# Fitting a minibinder to a cyclic nucleotide-binding domain

Our target is a cyclic nucleotide-binding domain-containing protein from Gammaproteobacteria. The site is mostly helical, with strands and loops alongside, and mixes hydrophobic side chains with charged ones.

Here is the target: MTDTANLLLLSSLGGELTEEEAAVLGNIMTPRELADGDYLIVQGTSDDSLHVLLEGKLEVVKSTGGGDVAGLAVLREGDLAGELSFIDSHEHTVGLRALCRCRILSLKREDFENVIDEHPQIVYKVMRAIARSTHRIVHRMNSEFIELNNYIFKQHGRY

And here is our starting binder, 64 residues with two helices: RISKFTFRQQFFFIVQILAREFRDLIDYFESDSDDDFEDSVSLQFVKSLLNDYEEVISTFKSLQ

Folding the sequences together gives this model.
């Protein structure tokens, strides 16, 4: 079992992967390291890649057209990003900026397509991992923001 | 060729499911919230995701 395969099994991508499937994906993924402030994804580009955040935090940022950049969300260890570019070369409408040192695994669509004939179940498992990660990010973020907003602005509430 | 096309069809199915969930979440916050202001950063993020997902769905349908 490769070190990459072990890291995948612990990530959101690996929750349903067998050890064999994690080895298959691990062999075609590229490790990357980011320093604080580095961009994994630049708004307006397409990289045809799915990214797994193994360590650190990434801020989702969006340019609003006036030169300002708004932070929309924070991705955490285990979260996935870039799924629409991975699927269909969709241009990234947000950037991803590292808030600290980050370790990333990246999967190019072309490399994934080369292994799916022998491992068709990996396709389904990757799609489910994307859905679960996106759903979790959205619900985590909304719950935290609504609690904080209600606490500060509506009641002084501890609730 | 068929495996590549099937991959994208399977993925577009998931994109459609997620888009429906994003829309339901937006509708929930806009209908059941005690907070009259629904333009939180979190809601803006979900609306941005839905827009992107719908653009991908529209592109896929136009290529069929």
């Amino acid at each position: 079992m490769t070190d990459t395969a072990n890291l995948l099994l612990l990530s959101s991508l690996g929750g349903e992967l067998t050890e064999e499937e994690a080895a298959v994906l691990g062999n075609i993924m590229t490790p990357r390291e980011l320093a604080d402030g580095d961009y994994l994804i630049v708004q307006g580009t397409s990289d045809d890649s799915l990214h797994v955040l193994l360590e650190g935090k990434l801020e989702v940022v969006k340019s609003t057209g006036g030169g300002d950049v708004a932070g929309l969300a924070v991705l955490r260890e285990g979260d996935l990003a870039g799924e629409l570019s991975f699927i269909d070369s969709h241009e990234h409408t947000v950037g991803l900026r590292a808030l600290c040192r980050c370790r990333i695994l990246s999967l190019k669509r072309e490399d994934f397509e080369n292994v799916i004939d022998e491992h068709p179940q990996i396709v389904y498992k990757v799609m489910r991992a994307i859905a679960r990660s996106t759903h979790r990010i959205v619900h985590r973020m909304n719950s935290e923001f609504i609690e904080l907003n209600n606490y500060i602005f509506k009641q002084h509430g501890r609730y | 060729r068929i495996s590549k096309f099937t991959f994208r069809q399977q993925f577009f199915f998931i994109v459609q499911i997620l888009a429906r969930e994003f829309r339901d979440l937006i509708d929930y916050f806009e209908s059941d919230s005690d907070d009259d202001f629904e333009d939180s950063v979190s809601l803006q993020f979900v609306k941005s995701l839905l827009n992107d997902y719908e653009e991908v769905i529209s592109t896929f349908k136009s290529l069929q």

Every structure and outcome here is computed, and would take experiments to confirm. Each round makes substitutions in the binder and compares the result with the best design so far, the parent.

## 1. F29Y and V41P

Under F29Y and V41P, predicted binding is better. In helix 1, residue 29 gains a hydroxyl and shifts from the target's N142 to its F145. Residue 41 keeps touching the target's L72 and opens helix 2, a place where proline often fits well. Either substitution could be responsible, and both carry forward.

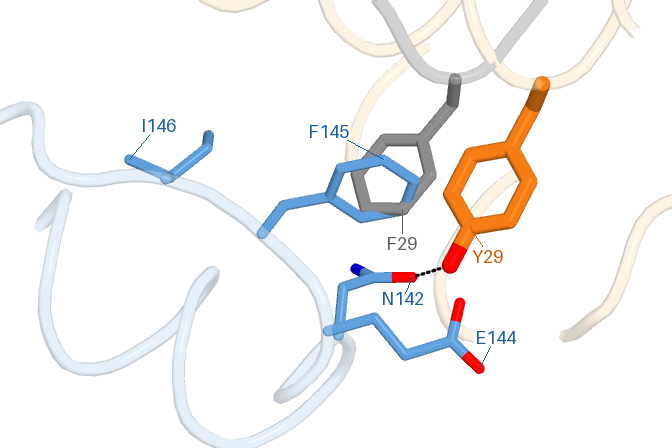
F29Y near the target's N142, F145 and I146, with the old side chain gray, the new one orange and target residues blue. Here and below, any dashes link polar atoms that lie close in one sampled model; the text goes by what most predictions agree on, which may be fewer bonds.

## 2. L18F and V56M

Were the binder to take on L18F and V56M, we would expect a large loss of binding. In the parent, L18 in helix 1 meets the target's A131, while V56 in helix 2 meets its L84, D88 and H90. Both replacements are larger, so crowding is plausible, but the variant has no reliable pose to inspect. The parent stays.

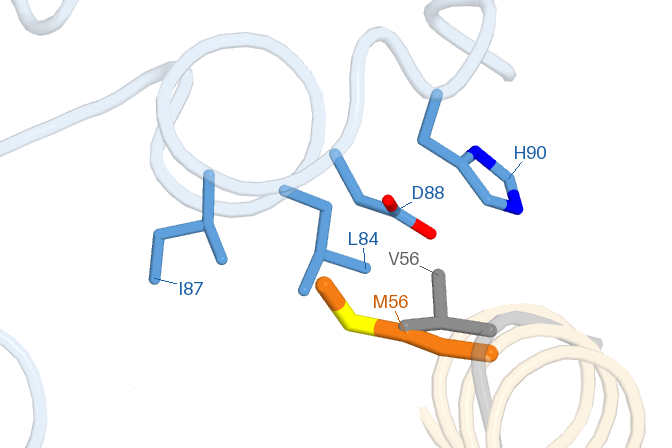
V56M beside the target's L84, I87, D88 and H90.

## 3. S3E and I14A

Introducing S3E and I14A, both in helix 1, sharply lowers predicted affinity. The parent's S3 hydrogen-bonds to the target's D117, and its I14 grazes the target's M127 and A131. Glutamate might repel D117, and alanine removes hydrophobic bulk. With the variant's placement uncertain, these remain guesses, and we keep neither.

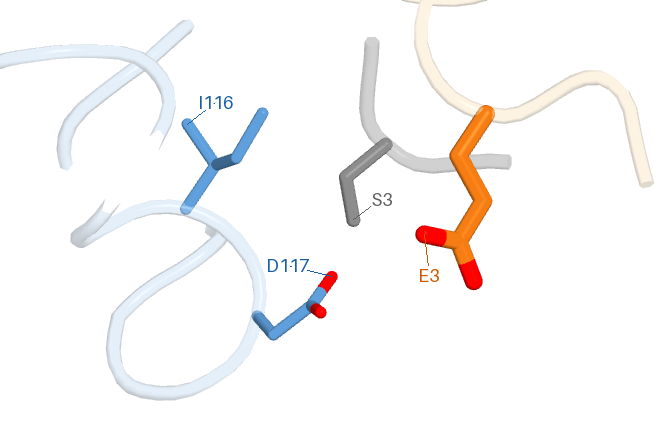
S3E near the target's I116 and D117.

## 4. E21R and F45M

According to the structural model, E21R and F45M greatly decrease binding. The parent's E21, in helix 1, has no lasting target contact, but its F45, in helix 2, rests among the target's V60, A73, I137 and M141. Methionine may fill that hydrophobic pocket less well than a ring, though the charge reversal could also matter. No convincing complex emerges, and the parent stands.

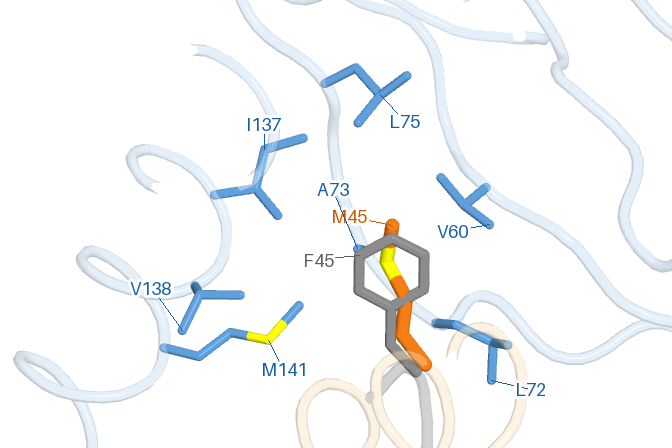
F45M among the target's V60, L72, A73, I137 and M141.

## 5. F12R and E21F

Under F12R and E21F, modelled binding is far worse. Neither helix 1 position holds a steady target contact in the parent, and the variant cannot be placed with confidence, so contacts offer no explanation. We discard both.

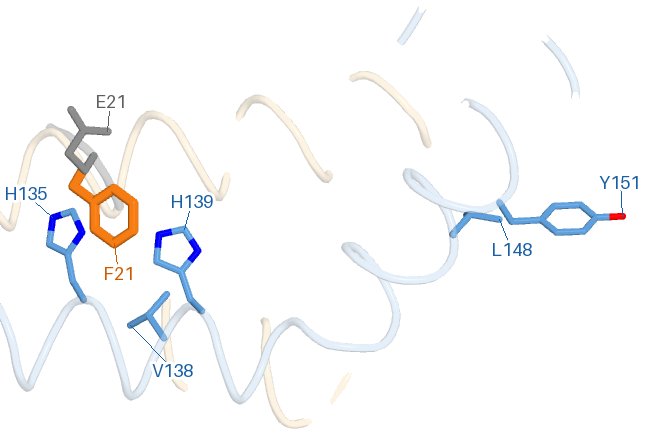
E21F near the target's H135, V138 and H139.

## 6. D34I

Were the binder to take on D34I, the predicted result would be a loss of binding. This residue lies in the loop between the helices and makes no stable target contact before or after. Elsewhere, the binder's R8 loses its hydrogen bond to the target's I87 backbone. Aspartate may suit the loop's shape better, but the cause is unclear. D34 stays.

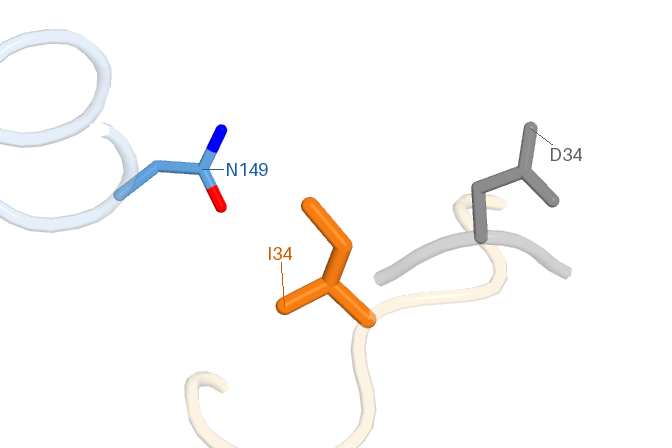
D34I and the target's N149, with the old binder laid onto the new pose.

## 7. F7M

Introducing F7M into helix 1 raises predicted affinity. Methionine keeps phenylalanine's contacts with the target's I87, F112, E113, V123 and M127, while giving up F86 and I116. Farther along, the binder's Y29 picks up the target's N142. A flexible hydrophobic chain may settle into this pocket more comfortably than a rigid ring. This becomes the parent.

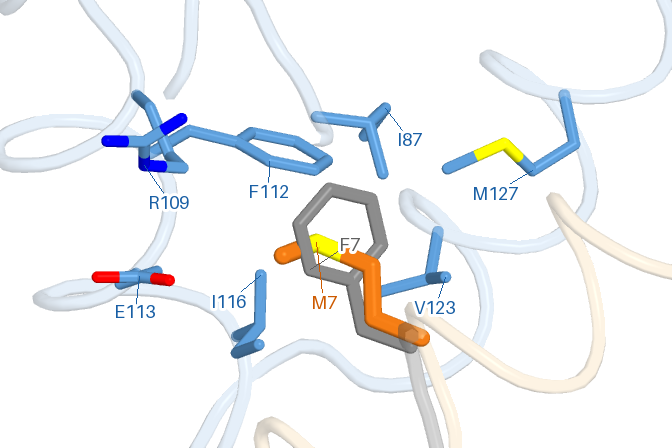
F7M among the target's I87, F112, E113, V123 and M127.

## 8. T6M and T59K

According to the structural model, T6M and T59K increase binding. Residue 6, in helix 1, has no steady target contact either way. Residue 59, in helix 2, goes from having none to forming a salt bridge with the target's D88. That charge pairing is the likelier explanation, though we cannot separate the two substitutions. Both carry forward.

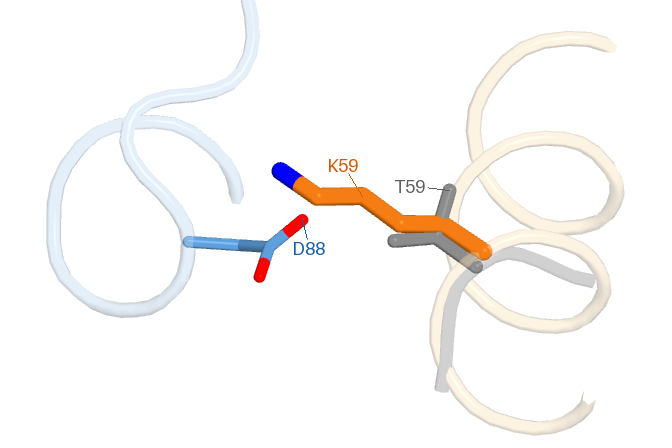
T59K and the target's D88.

## 9. V56M

Under V56M alone, predicted binding is worse. Methionine retains valine's contacts with the target's L84 and H90 and adds D88, but the binder's neighboring E55 loses its hydrogen bond to H90. The longer chain may disturb this stretch of helix 2, so we keep valine. The drop is milder than in round 2, which suggests L18F contributed there, although the parents differ.

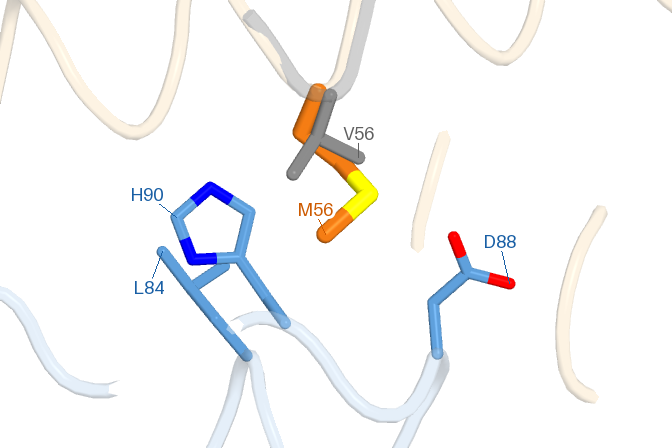
V56M beside the target's L84, D88 and H90.

## 10. R8W and F37W

Were the binder to take on R8W and F37W, we would expect much weaker binding. In helix 1, R8 has a salt bridge to the target's D88 and a hydrogen bond to its I87 backbone. Tryptophan gives these up to lie against the target's F86, I87, R109, F112 and E113, and the binder's M7 loses I87 and E113. Loop residue 37 touches the target's F145 either way. The added bulk may not repay the lost polar bonds, and we drop both substitutions.

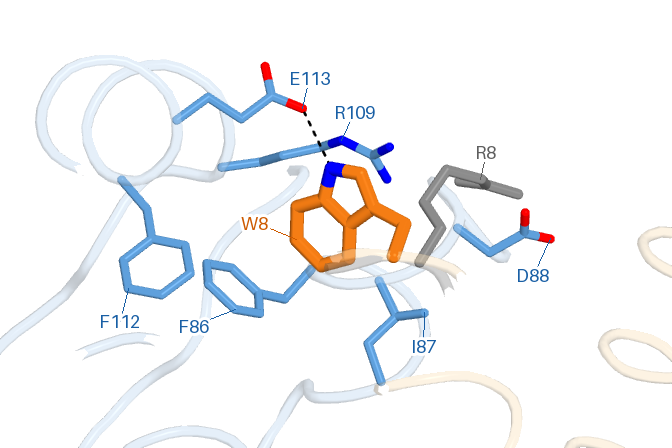
R8W among the target's F86, I87, D88, R109, F112 and E113.

## 11. F22L and S42A

Introducing F22L and S42A lowers predicted affinity steeply. In helix 1, F22 spans the target's T134 and V138, whereas leucine reaches only V138. In helix 2, S42 sits against the target's M141, whereas alanine merely brushes M141 and L72. Both side chains shrink, so looser packing is a reasonable inference. The parent remains.

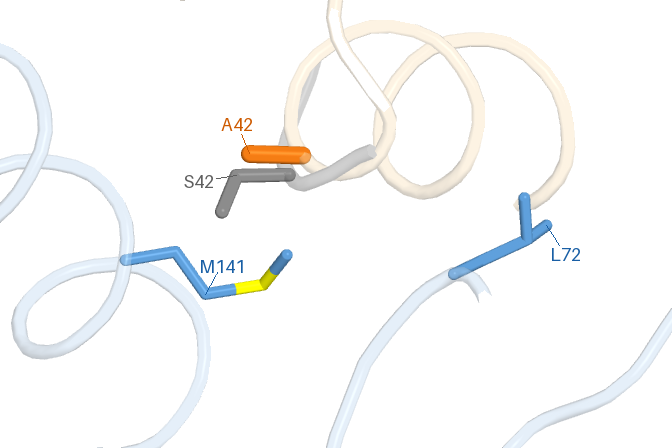
S42A near the target's L72 and M141.

## 12. E55Y and V56M

According to the structural model, E55Y and V56M decrease binding. In helix 2, E55 hydrogen-bonds to the target's H90, while tyrosine just leans against it. M56 again adds a contact with the target's D88. Since V56M alone also falls short of this parent, we can say only that tyrosine does not rescue it. Neither is kept.

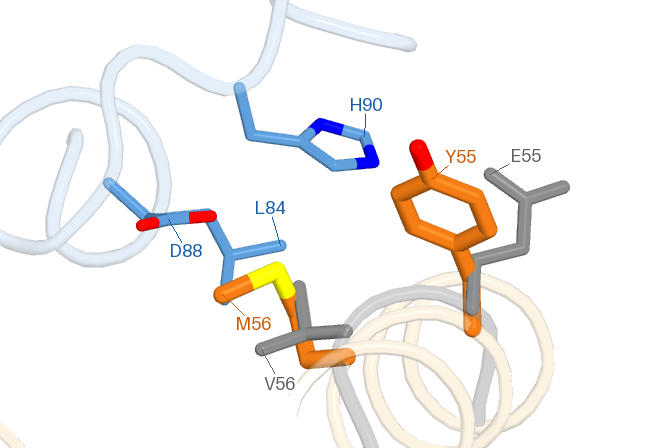
E55Y and V56M beside the target's L84, D88 and H90.

## 13. F22T and F45E

Under F22T and F45E, computed binding is far worse. The parent's F22 covers the target's T134 and V138, and its F45 sits among the target's V60, L72, A73, I137 and M141. Threonine offers less surface, and burying glutamate in a hydrophobic pocket would probably be costly. The variant has no dependable pose to check this against, and both rings stay.

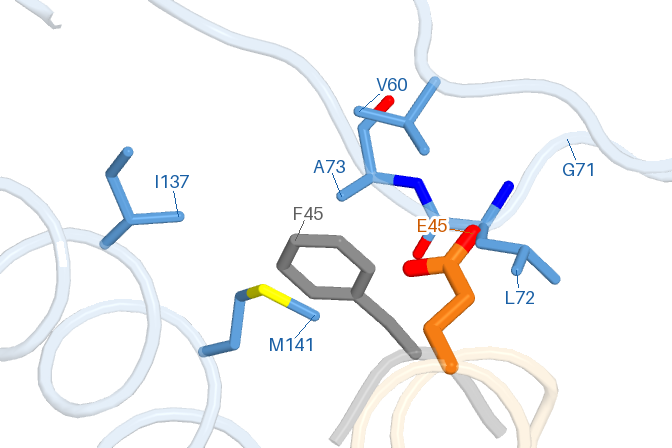
F45E near the target's V60, L72, A73, I137 and M141, with the variant laid onto the earlier design's pose.

## 14. S3N and K4H

Were the binder to take on S3N and K4H, we would expect little change in binding. Early in helix 1, asparagine preserves serine's hydrogen bond to the target's D117. Histidine trades lysine's salt bridge with the target's E113 for a hydrogen bond to that residue's backbone, and also touches I116. These polar interactions seem roughly interchangeable, and the parent stays.

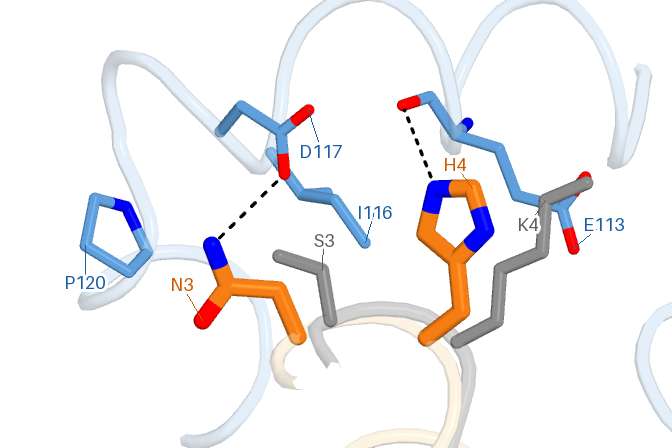
S3N and K4H near the target's E113, I116 and D117.

## 15. F11Y and Y29I

Introducing F11Y and Y29I into helix 1 greatly lowers predicted affinity. F11 nestles against the target's E83, L84, I87 and M127, but tyrosine keeps only I87 and M127. Y29 hydrogen-bonds to the target's N142 and touches F145 and I146, while isoleucine only skims N142. A poorly accommodated hydroxyl at 11, the missing phenol at 29, or both could explain it. We take neither.

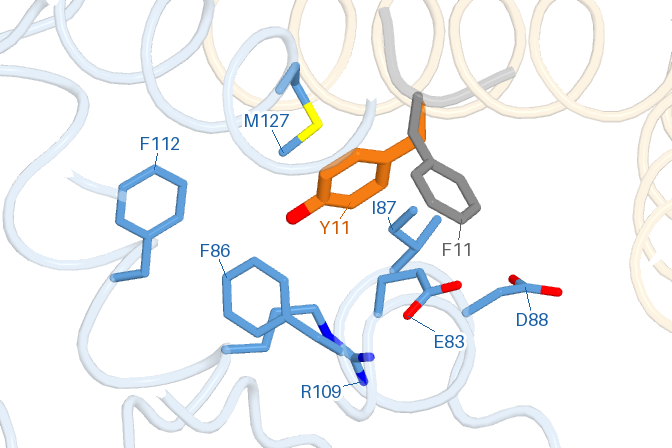
F11Y among the target's E83, F86, I87 and M127.

## 16. R1S and S48I

According to the structural model, R1S and S48I increase binding. At the binder's N-terminus, arginine hardly reaches the target's D117, whereas serine hydrogen-bonds to it. In helix 2, residue 48 exchanges a hydrogen bond with the target's K62 for packing against K62 and V94. Lysine's long hydrocarbon stem can make a good partner for isoleucine. Either substitution may supply the gain, and both are kept.

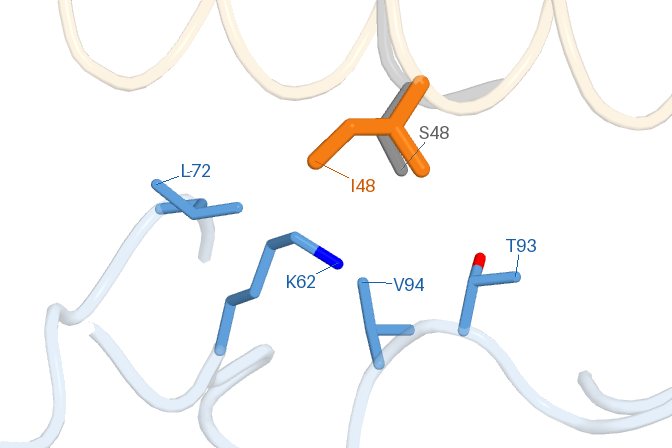
S48I beside the target's K62, L72, T93 and V94.

## What this target wants

Round 16 gives our best design, carrying R1S, T6M, F7M, F29Y, V41P, S48I and T59K. It has a confidently modelled interface and is predicted to bind far better than the start.

Here is its sequence: SISKFMMRQQFFFIVQILAREFRDLIDYYESDSDDDFEDSPSLQFVKILLNDYEEVISKFKSLQ

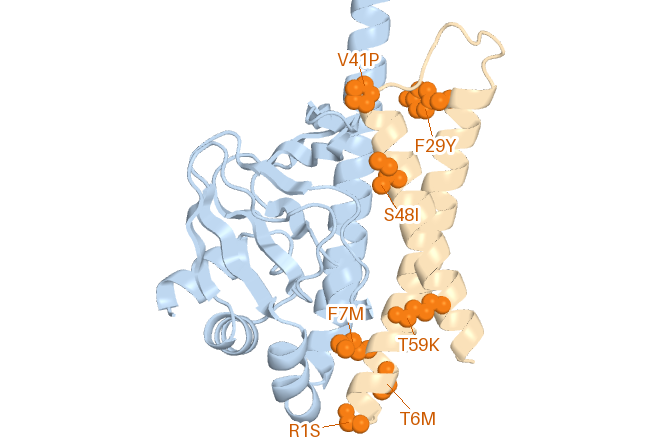
The whole final complex, with the target pale blue, the binder pale orange and side chains that differ from the start as orange spheres.

The predictions favor a hydrophobic face matched to each pocket. On the binder's helix 1, that means flexible M7 near the target's F112 and V123, F11 against its I87 and M127, and F22 over its T134 and V138. On helix 2, it means F45 by the target's V60 and M141, I48 by its K62 and V94, and compact V56 by its L84 and H90.

Around that face, they favor polar partners: the binder's S1 and S3 for the target's D117, R8 for its I87 backbone, Y29 for N142, E55 for H90 and K59 for D88. The unaltered D52 and Y53 also hydrogen-bond to the target's T93 and E83.

They argue against methionine at binder position 56 and isoleucine at loop position 34, each tested alone. From paired substitutions, they more tentatively discourage replacing the rings at 22, 29 and 45, adding a hydroxyl at 11, adding bulk at 8 or 18, and placing an acid at 3 opposite the target's D117.